The target was glycosyltransferase family protein 64 C3 from Arabidopsis thaliana.

Target sequence: DPDPCDATNQREFQKLRSDQITVLINGYSEYRIPLLQTIVASYSSSSIVSSILVLWGNPSTPDQLLDQLYQNLTQYSPGSASISLIQQSSSSLNARFLPRSSVDTRAVLICDDDVEIDQRSLEFAFSVWKSNPDRLVGTFVRSHGFDLQGKEWIYTVHPDKYSIVLTKFMMMKQDYLFEYSCKGGVEMEEMRMIVDQMRNCEDILMNFVAADRLRAGPIMVGAERVRDWGDARNEEVEERVRDVGLSSRRVEHRKRRGNCIREFHRVMGKMPLMYSYGKVVNSVGEQGLCRKAGKLVFCDRD

Starting nanobody, numbered sequentially along the chain: QVQLQESGGGLVQPGGSLRLSCAASGFTFSDYWMSWVRQAPGEGREWVSDISGSGGYTYYADSVKGRFTIARDNVKNTLYLLMDSLKSDDTAVYYCARELEYDSSGEGYFDYWGQGTQVTVSS

A model of the two together, with the target as the first chain:
Amino acid sequence: DPDPCDATNQREFQKLRSDQITVLINGYSEYRIPLLQTIVASYSSSSIVSSILVLWGNPSTPDQLLDQLYQNLTQYSPGSASISLIQQSSSSLNARFLPRSSVDTRAVLICDDDVEIDQRSLEFAFSVWKSNPDRLVGTFVRSHGFDLQGKEWIYTVHPDKYSIVLTKFMMMKQDYLFEYSCKGGVEMEEMRMIVDQMRNCEDILMNFVAADRLRAGPIMVGAERVRDWGDARNEEVEERVRDVGLSSRRVEHRKRRGNCIREFHRVMGKMPLMYSYGKVVNSVGEQGLCRKAGKLVFCDRD
Amino acid sequence: QVQLQESGGGLVQPGGSLRLSCAASGFTFSDYWMSWVRQAPGEGREWVSDISGSGGYTYYADSVKGRFTIARDNVKNTLYLLMDSLKSDDTAVYYCARELEYDSSGEGYFDYWGQGTQVTVSS
């Protein structure tokens, strides 16, 4: 689209499809192409997926490789979803949230090229989102916190609360794309520049946008099967050519994301992130564990 | 085509200093975070430091903080590592690497690497 922020291209929410989603998936690494193809095929097999937009952000990738990727994406994805490969005009992470006229669904799923989630869990997440269309809904969460000793906001994990959904799997109302990319004036421009400078933290910024608008935290949903190929602590990750074992790099990552939170707070003059508690799971008959005849079973189960 | 070429390694006594350089070509250098990564004999790779595209943000591994300084010159498309107070533990091949993507779990990776330059610290 020549001007993604042209408001005349925005459709009214009520005219958008309510029964399906559009998947927006980033790609950058040529080494991850086989995994990306698998993930796209998986999403395409779901009846709730209307279209999949693969957003290719690596400007160094040869055109011949991109042509082959597109052929493989369409050949190996047998569902009815339309599949597009979009070579982005820049490597900016903010570009993953650009509004696009081809998005005709109320919900979008933002996801990375290294996480697999099963079809039932995808459909369940969509059901939860439909009941909560203004909230970010996802399977991977983190938290902000305040470090009293350092007197600063930090990026962290709490065992029982969260405030940030990760773009590994983030379902949201499609108009948040316009909110992120096109609104908020000078403040949002500065915060998007921070994302560009950090080459990180677009997911945190989207959580700031949603929390500020909604005055509520995101929703975590459970998944039956998840494979996170991007986490080197998982054994399957070693099949990809990666620099594993750099523990100081993980500390740097947390510091960089904490710096993003502090910078976004400084620019906005407030901390809009709000904690959410608990995880929504697709289980009605499972009410904790009881011991029956020497076995641990769910209590309200026949 | 992306190319990274390190130089400036050598033999130095403990307590000495070296400056490593990495010449970059084939991409818009100022758009990318760059890292130094080192590999000691018989060991895995150890991330040393990184710097933002503009140079405004820098981070260091604890093992080198206070002794090493990362810098870049976006006019000359060159990355630097200024190493002071060198120790025998700093002996390694030092690689320049371009950061590609940083996942939310803290596992980043590098899509292009230089060939490395040897730094040896011995008396």
């Amino acid at each position: 689209d020549p001007d993604p922020c042209d408001a005349t291209n925005q459709r009214e929410f009520q005219k958008l499809r309510s029964d399906q989603i559009t998947v927006l998936i980033n790609g950058y690494s040529e080494y991850r192409i086989p995994l990306l193809q698998t993930i796209v095929a998986s999403y395409s097999s779901s009846s709730i997926v209307s279209s999949i937009l693969v957003l290719w952000g690596n400007p160094s990738t040869p055109d011949q490789l991109l042509d082959q990727l597109y052929q493989n994406l369409t050949q190996y994805s047998p569902g009815s979803a339309s599949i597009s490969l979009i070579q982005q005009s820049s490597s900016s992470l903010n570009a993953r949230f650009l509004p696009r006229s081809s998005v005709d669904t109320r919900a979008v799923l933002i996801c990375d090229d290294d996480v697999e989630i099963d079809q039932r869990s995808l459909e369940f997440a969509f059901s939860v989102w439909k009941s909560n269309p203004d909230r970010l809904v996802g399977t991977f969460v983190r938290s902000h916190g305040f470090d009293l000793q350092g007197k600063e906001w930090i990026y962290t994990v709490h065992p029982d609360k969260y405030s940030i959904v990760l773009t590994k799997f983030m379902m949201m109302k499609q108009d948040y794309l316009f909110e992120y990319s096109c609104k908020g004036g000078v403040e949002m421009e500065e915060m998007r520049m921070i994302v560009d400078q950090m080459r990180n933290c677009e997911d945190i910024l989207m959580n700031f946008v949603a929390a500020d608008r909604l005055r509520a935290g995101p929703i975590m949903v459970g998944a039956e099967r998840v494979r996170d190929w991007g986490d080197a602590r998982n054994e399957e990750v070693e099949e990809r050519v990666r620099d594993v074992g750099l523990s100081s790099r993980r500390v740097e990552h947390r510091k960089r994301r904490g710096n993003c939170i502090r910078e976004f707070h400084r620019v906005m003059g407030k901390m809009p992130l709000m904690y959410s508690y608990g995880k929504v799971v697709n289980s009605v008959g499972e009410q904790g564990l009881c011991r029956k005849a020497g076995k641990l079973v769910f209590c309200d189960r026949d | 085509q992306v190319q990274l070429q390190e130089s400036g390694g050598g033999l130095v006594q403990p307590g000495g200093s070296l400056r490593l350089s990495c010449a970059a070509s084939g991409f818009t250098f100022s758009d990318y975070w760059m890292s130094w990564v080192r590999q000691a004999p018989g060991e895995g790779r150890e991330w040393v430091s990184d710097i933002s595209g503009s140079g405004g943000y820098t981070y260091y591994a604890d093992s080198v903080k206070g002794r090493f300084t990362i810098a870049r010159d976006n006019v000359k498309n060159t990355l630097y590592l200024l190493m002071d107070s060198l120790k025998s533990d700093d002996t390694a091949v030092y690689y320049c690497a371009r950061e590609l993507e940083y996942d939310s779990s803290g596992e980043g990776y590098f899509d292009y690497w230089g060939q490395g330059t040897q730094v040896t610290v011995s008396s």

All structures and effects on binding described here were computed, not measured.

The first step changed binder Ser35 to Ala in CDR1 and Glu101 to Tyr in CDR3, and was expected to leave affinity about the same. Glu101 had only grazed target Tyr28, whereas the tyrosine, in a shifted pose, hydrogen-bonded to target Arg249, Glu252 and Arg256. Ala35 made no lasting contact, and binder Asp31 lost its backbone hydrogen bond to target Arg199. The pair was not kept.

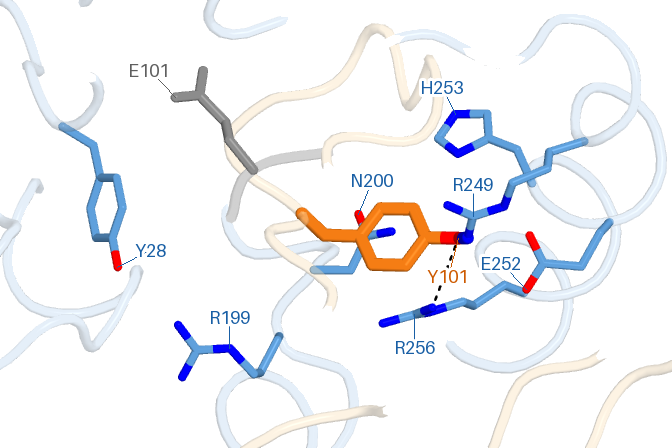
Glu101 to Tyr near target Tyr28, Arg249, Glu252 and Arg256, with the old side chain gray, the new one orange and target residues blue. These views use one predicted model apiece and draw its polar contacts as dashes; the text counts only contacts that most of the models share.

Changing Glu101 to Tyr alone was expected to enhance affinity, and this became the best design so far. Here the ring lay against target Tyr28, Leu93 and Arg199, a partly hydrophobic patch that probably suited it better than a carboxylate. The comparison suggested that Ala35 had cancelled the benefit in the previous step.

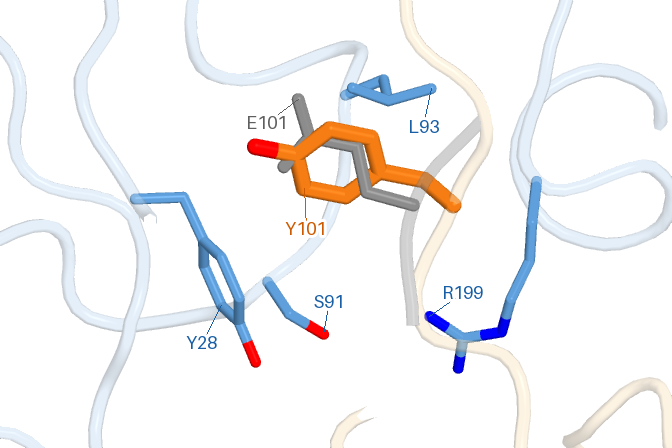
Glu101 to Tyr with target Tyr28, Ser91, Leu93 and Arg199.

The next step changed binder Tyr109 to Phe, with no appreciable effect on predicted affinity. Removing the hydroxyl replaced a hydrogen bond to target Arg32 with packing against Arg32 and Arg242. The exchange appeared roughly even, and Tyr109 stayed.

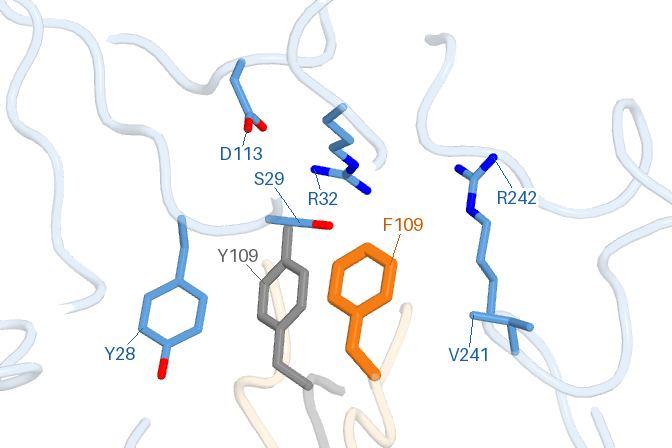
Tyr109 to Phe beside target Arg32 and Arg242.

In CDR2, Gly53 to Trp was expected to reduce affinity and was dropped. Glycine had made no lasting contact, while the indole reached target Gln197 and Met198. However, binder Asp50 lost its packing against target Glu252, so the added bulk may have disturbed the neighbouring fit.

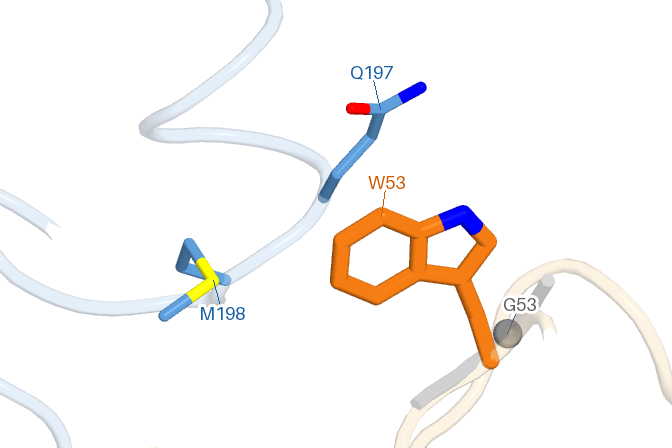
Gly53 to Trp beside target Gln197 and Met198.

At the same position, Gly53 to Tyr was expected to reduce affinity greatly. The complex could not be modelled reliably, so contacts offered no explanation. Both aromatic replacements had fared worse, suggesting that the loop needed glycine's small size or backbone freedom, and Gly53 was retained.

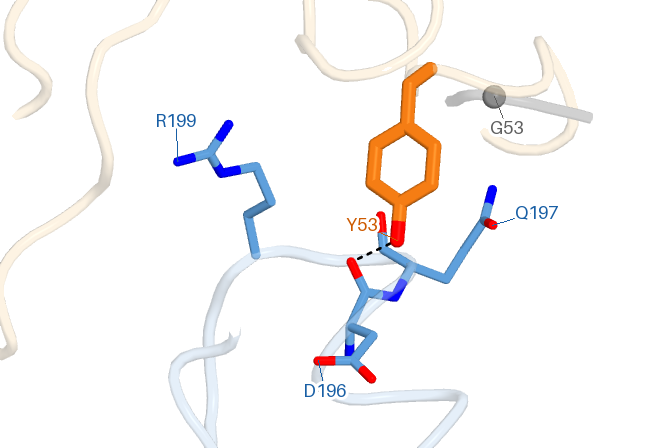
Gly53 to Tyr with target Asp196, Gln197 and Arg199.

Changing Gly108 to Pro in CDR3 probably reduced predicted affinity, and it was not adopted. Proline rested against target Arg249, which glycine had only brushed, but the pose shifted. Binder Phe110 left that arginine, and binder Ser104 lost its hydrogen bond to target Asp112. A stiffer backbone may have displaced these neighbours.

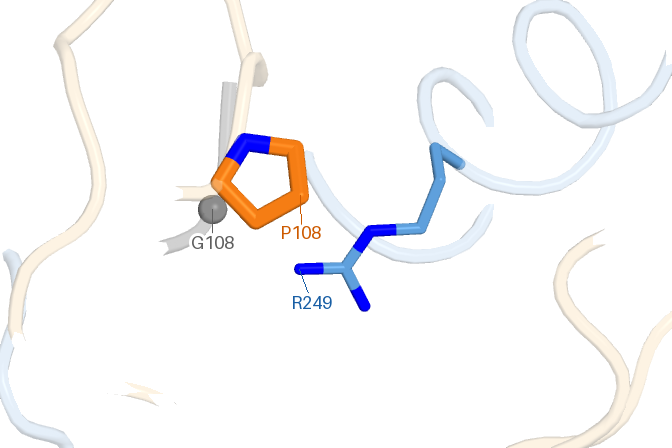
Gly108 to Pro beside target Arg249.

Binder Leu100 to Gly was expected to enhance affinity and was carried forward. Leucine had packed against target Tyr28 and made a backbone hydrogen bond to Arg199, while glycine hardly reached either. Instead, binder Asp111 met Tyr28, and binder Arg98 hydrogen-bonded to target Ser60. The benefit may have come from letting the rest of CDR3 settle differently.

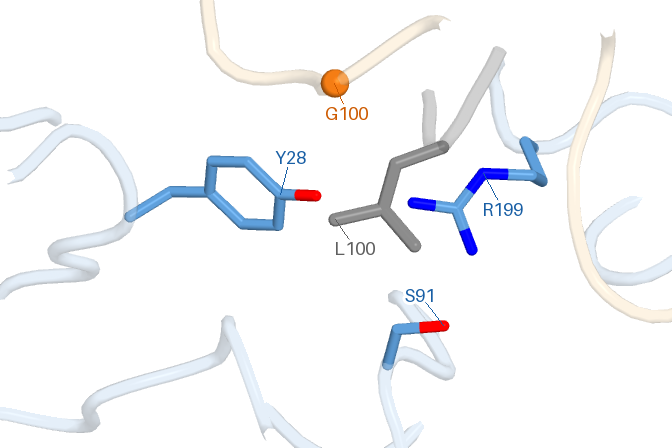
Leu100 to Gly with target Tyr28, Ser91 and Arg199.

A step combining binder Gly100 to Leu with Ser105 to Tyr was expected to reduce affinity and was discarded. Ser105 had rested on target Asp231, whereas tyrosine reached target Phe140, Arg142, Lys168 and Asp228. Leu100 returned to target Tyr28, but binder Tyr101 lost its packing on Tyr28 and Leu93, which may have outweighed the new contacts.

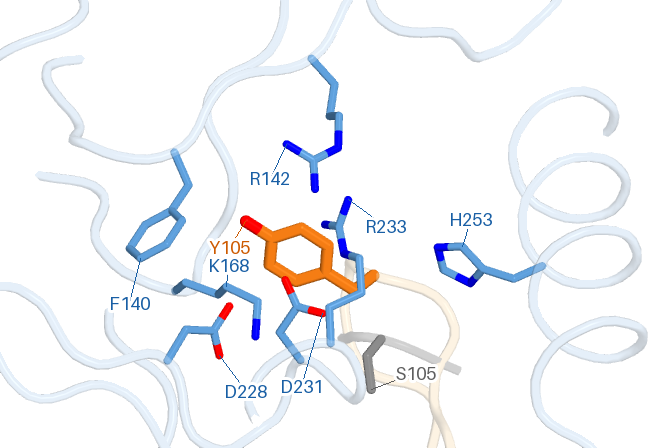
Ser105 to Tyr among target Phe140, Arg142, Lys168, Asp228 and Asp231.

Binder Tyr101 to Leu, Ser104 to Gly, Ser105 to Asp and Gly106 to Lys together left expected affinity essentially unchanged. Leucine preserved the packing on target Tyr28 and Leu93. Asp105 formed a salt bridge with target Arg142, as did Lys106 with target Asp114 and Asp228. The shifted pose, however, broke hydrogen bonds to target Asn259 and Ser60, perhaps offsetting these gains. None of the changes was kept.

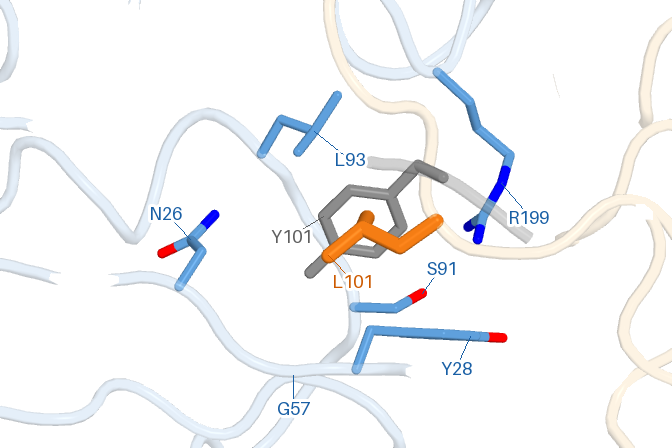
Tyr101 to Leu with target Tyr28, Ser91 and Leu93.

Pairing binder Gly100 to Leu with Tyr102 to Phe was expected to reduce affinity, so both were set aside. Tyr102 had lacked a stable contact, while phenylalanine lay against target Arg249, Glu252, His253 and Arg256, and Leu100 met target Tyr28 and Ser29. Binder Tyr32, Trp47 and Asp50 each lost packing, suggesting that the new contacts came at the expense of existing ones.

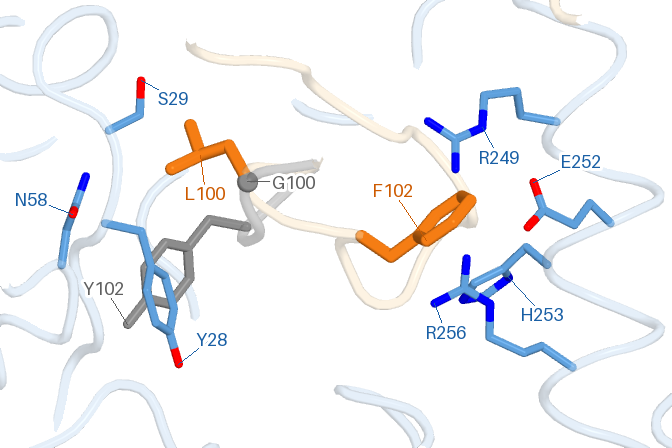
Tyr102 to Phe and Gly100 to Leu with target Tyr28, Arg249, Glu252 and Arg256.

With binder Gly100 to Leu and Asp103 to Gln, a slight reduction in affinity was expected. Position 103 stayed at the edge of contact in both forms. Leucine again lay on target Tyr28, while the pose shifted and binder Asp111 lost its hold on that ring, possibly through competition for space. The best design so far was unchanged.

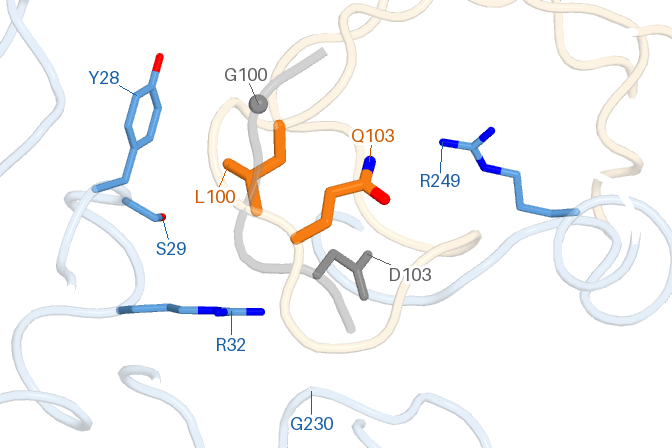
Asp103 to Gln and Gly100 to Leu with target Tyr28, Arg32 and Arg249.

The next step changed binder Tyr59 to Phe, Asp103 to Gly and Ser104 to Gly, and was expected to enhance affinity. Phe59 gave up a hydrogen bond to target Asn259 but packed along Lys255, Arg256 and Asn259 on that helix. In a shifted pose, the Gly103 backbone hydrogen-bonded to target Arg96, and binder Tyr57 to target Glu263, while Gly104 made only glancing contacts. All three changes were carried forward, with their separate contributions unresolved.

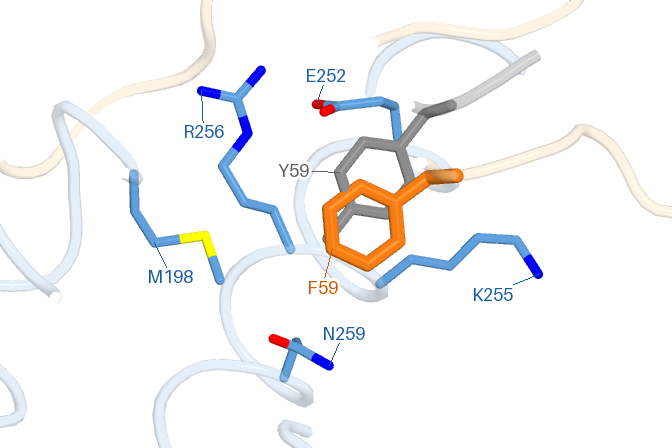
Tyr59 to Phe beside target Lys255, Arg256 and Asn259.

Binder Phe59 to Tyr, Gly100 to Leu and Gly103 to Ser were together expected to reduce affinity and were not kept. Tyr59 regained its hydrogen bond to target Asn259, Leu100 met target Tyr28, and position 103 exchanged target Arg96 for Asp112 and Thr167. The pose moved, and binder Tyr57 lost its bond to target Glu263. The result fitted the earlier pattern for Leu100, although any of the changes could have contributed.

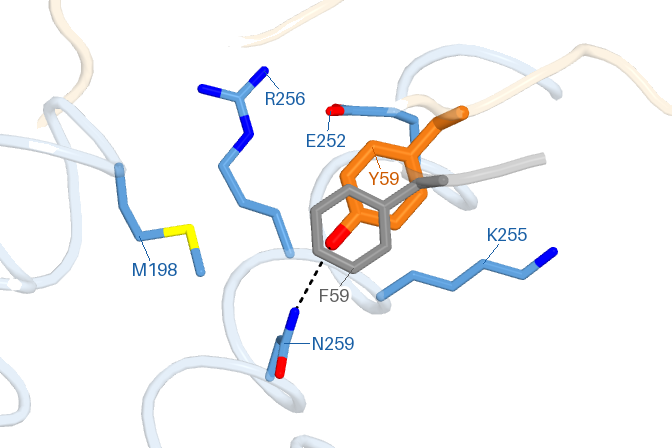
Phe59 to Tyr beside target Glu252, Lys255, Arg256 and Asn259.

Changing binder Tyr102 to Glu and Tyr109 to Trp was expected to enhance affinity slightly, giving a new best design so far. As the pose shifted, position 102 traded a hydrogen bond to target Asn200 for a salt bridge with Arg32 and packing on Tyr28. Position 109 moved from target Arg240 to lie across Val244, Arg249 and Glu252. Repulsion between Glu102 and target Asp113 may have limited the gain.

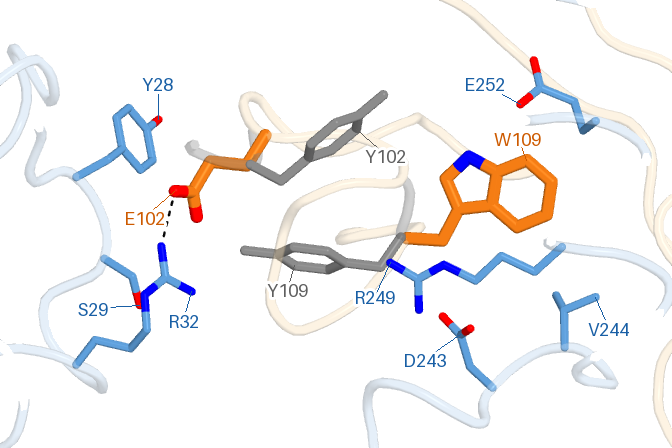
Tyr109 to Trp and Tyr102 to Glu with target Tyr28, Arg32, Val244 and Arg249.

Binder Ser105 to Lys was expected to make little difference to affinity and was not adopted. Serine had made only faint contacts, whereas lysine formed salt bridges with target Asp112, Asp113 and Asp114. It also sat near the positive charge of target Arg32, which, along with the cost of stripping water from charged groups, may have cancelled the attraction.

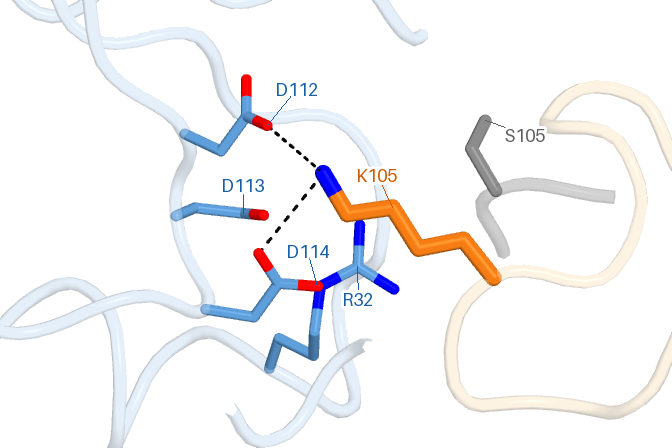
Ser105 to Lys among target Arg32, Asp112, Asp113 and Asp114.

For binder Trp33 to Ala with Gly108 to Ile, a large reduction in affinity was expected, and the pair was rejected. Trp33 had hydrogen-bonded to the backbone of target Gln197 and Met198 and packed against Met198, Arg199 and Arg256. In a different pose, alanine kept only Arg199, and Ile108 rested on target Arg249. Losing the indole was a plausible cause, though replacing Gly108 may also have hurt.

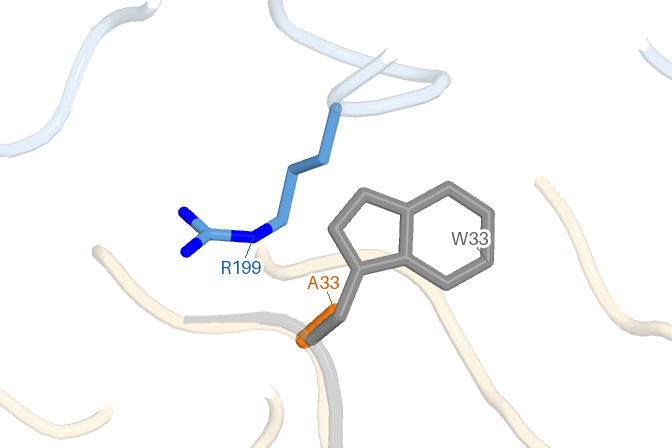
Trp33 to Ala beside target Arg199.

The best design overall came from the step that introduced Glu102 and Trp109, and it also carried Phe59, Gly100, Tyr101, Gly103 and Gly104. Together these changes were expected to enhance affinity greatly over the start, and the interface was predicted with confidence.

Final sequence: QVQLQESGGGLVQPGGSLRLSCAASGFTFSDYWMSWVRQAPGEGREWVSDISGSGGYTFYADSVKGRFTIARDNVKNTLYLLMDSLKSDDTAVYYCAREGYEGGSGEGWFDYWGQGTQVTVSS

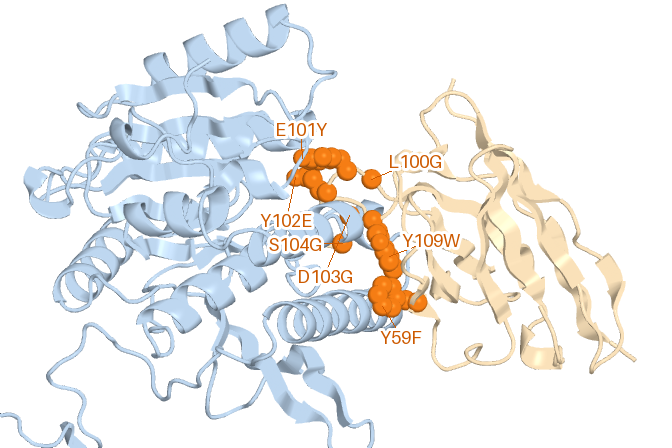
The whole final complex, with the target pale blue, the binder pale orange and side chains that differ from the start as orange spheres.

Overall, the predictions favored aromatic packing supported by acidic side chains facing the target's basic residues. Binder Trp33 and Tyr57 covered target Gln197 and Met198, while binder Phe59 lay along the helix bearing target Lys255 and Arg256. Binder Asp62 paired with that lysine, and Asp50 and Glu99 with the arginine, although these acids were never varied. Position 101 suited a side chain able to pack on target Tyr28, such as tyrosine. An acid at 102 near target Arg32 and tryptophan at 109 over target Val244 and Arg249 jointly added a little.

Between these contacts, the predictions favored glycine at binder positions 53 and 100, probably at 108, and at 103 and 104 in combination with Phe59. They argued against large aromatics at 53, leucine at 100, and losing Trp33 and Gly108 together. Extra salt bridges from positions 105 and 106 brought no clear predicted gain, and new packing often disappointed when it displaced existing contacts.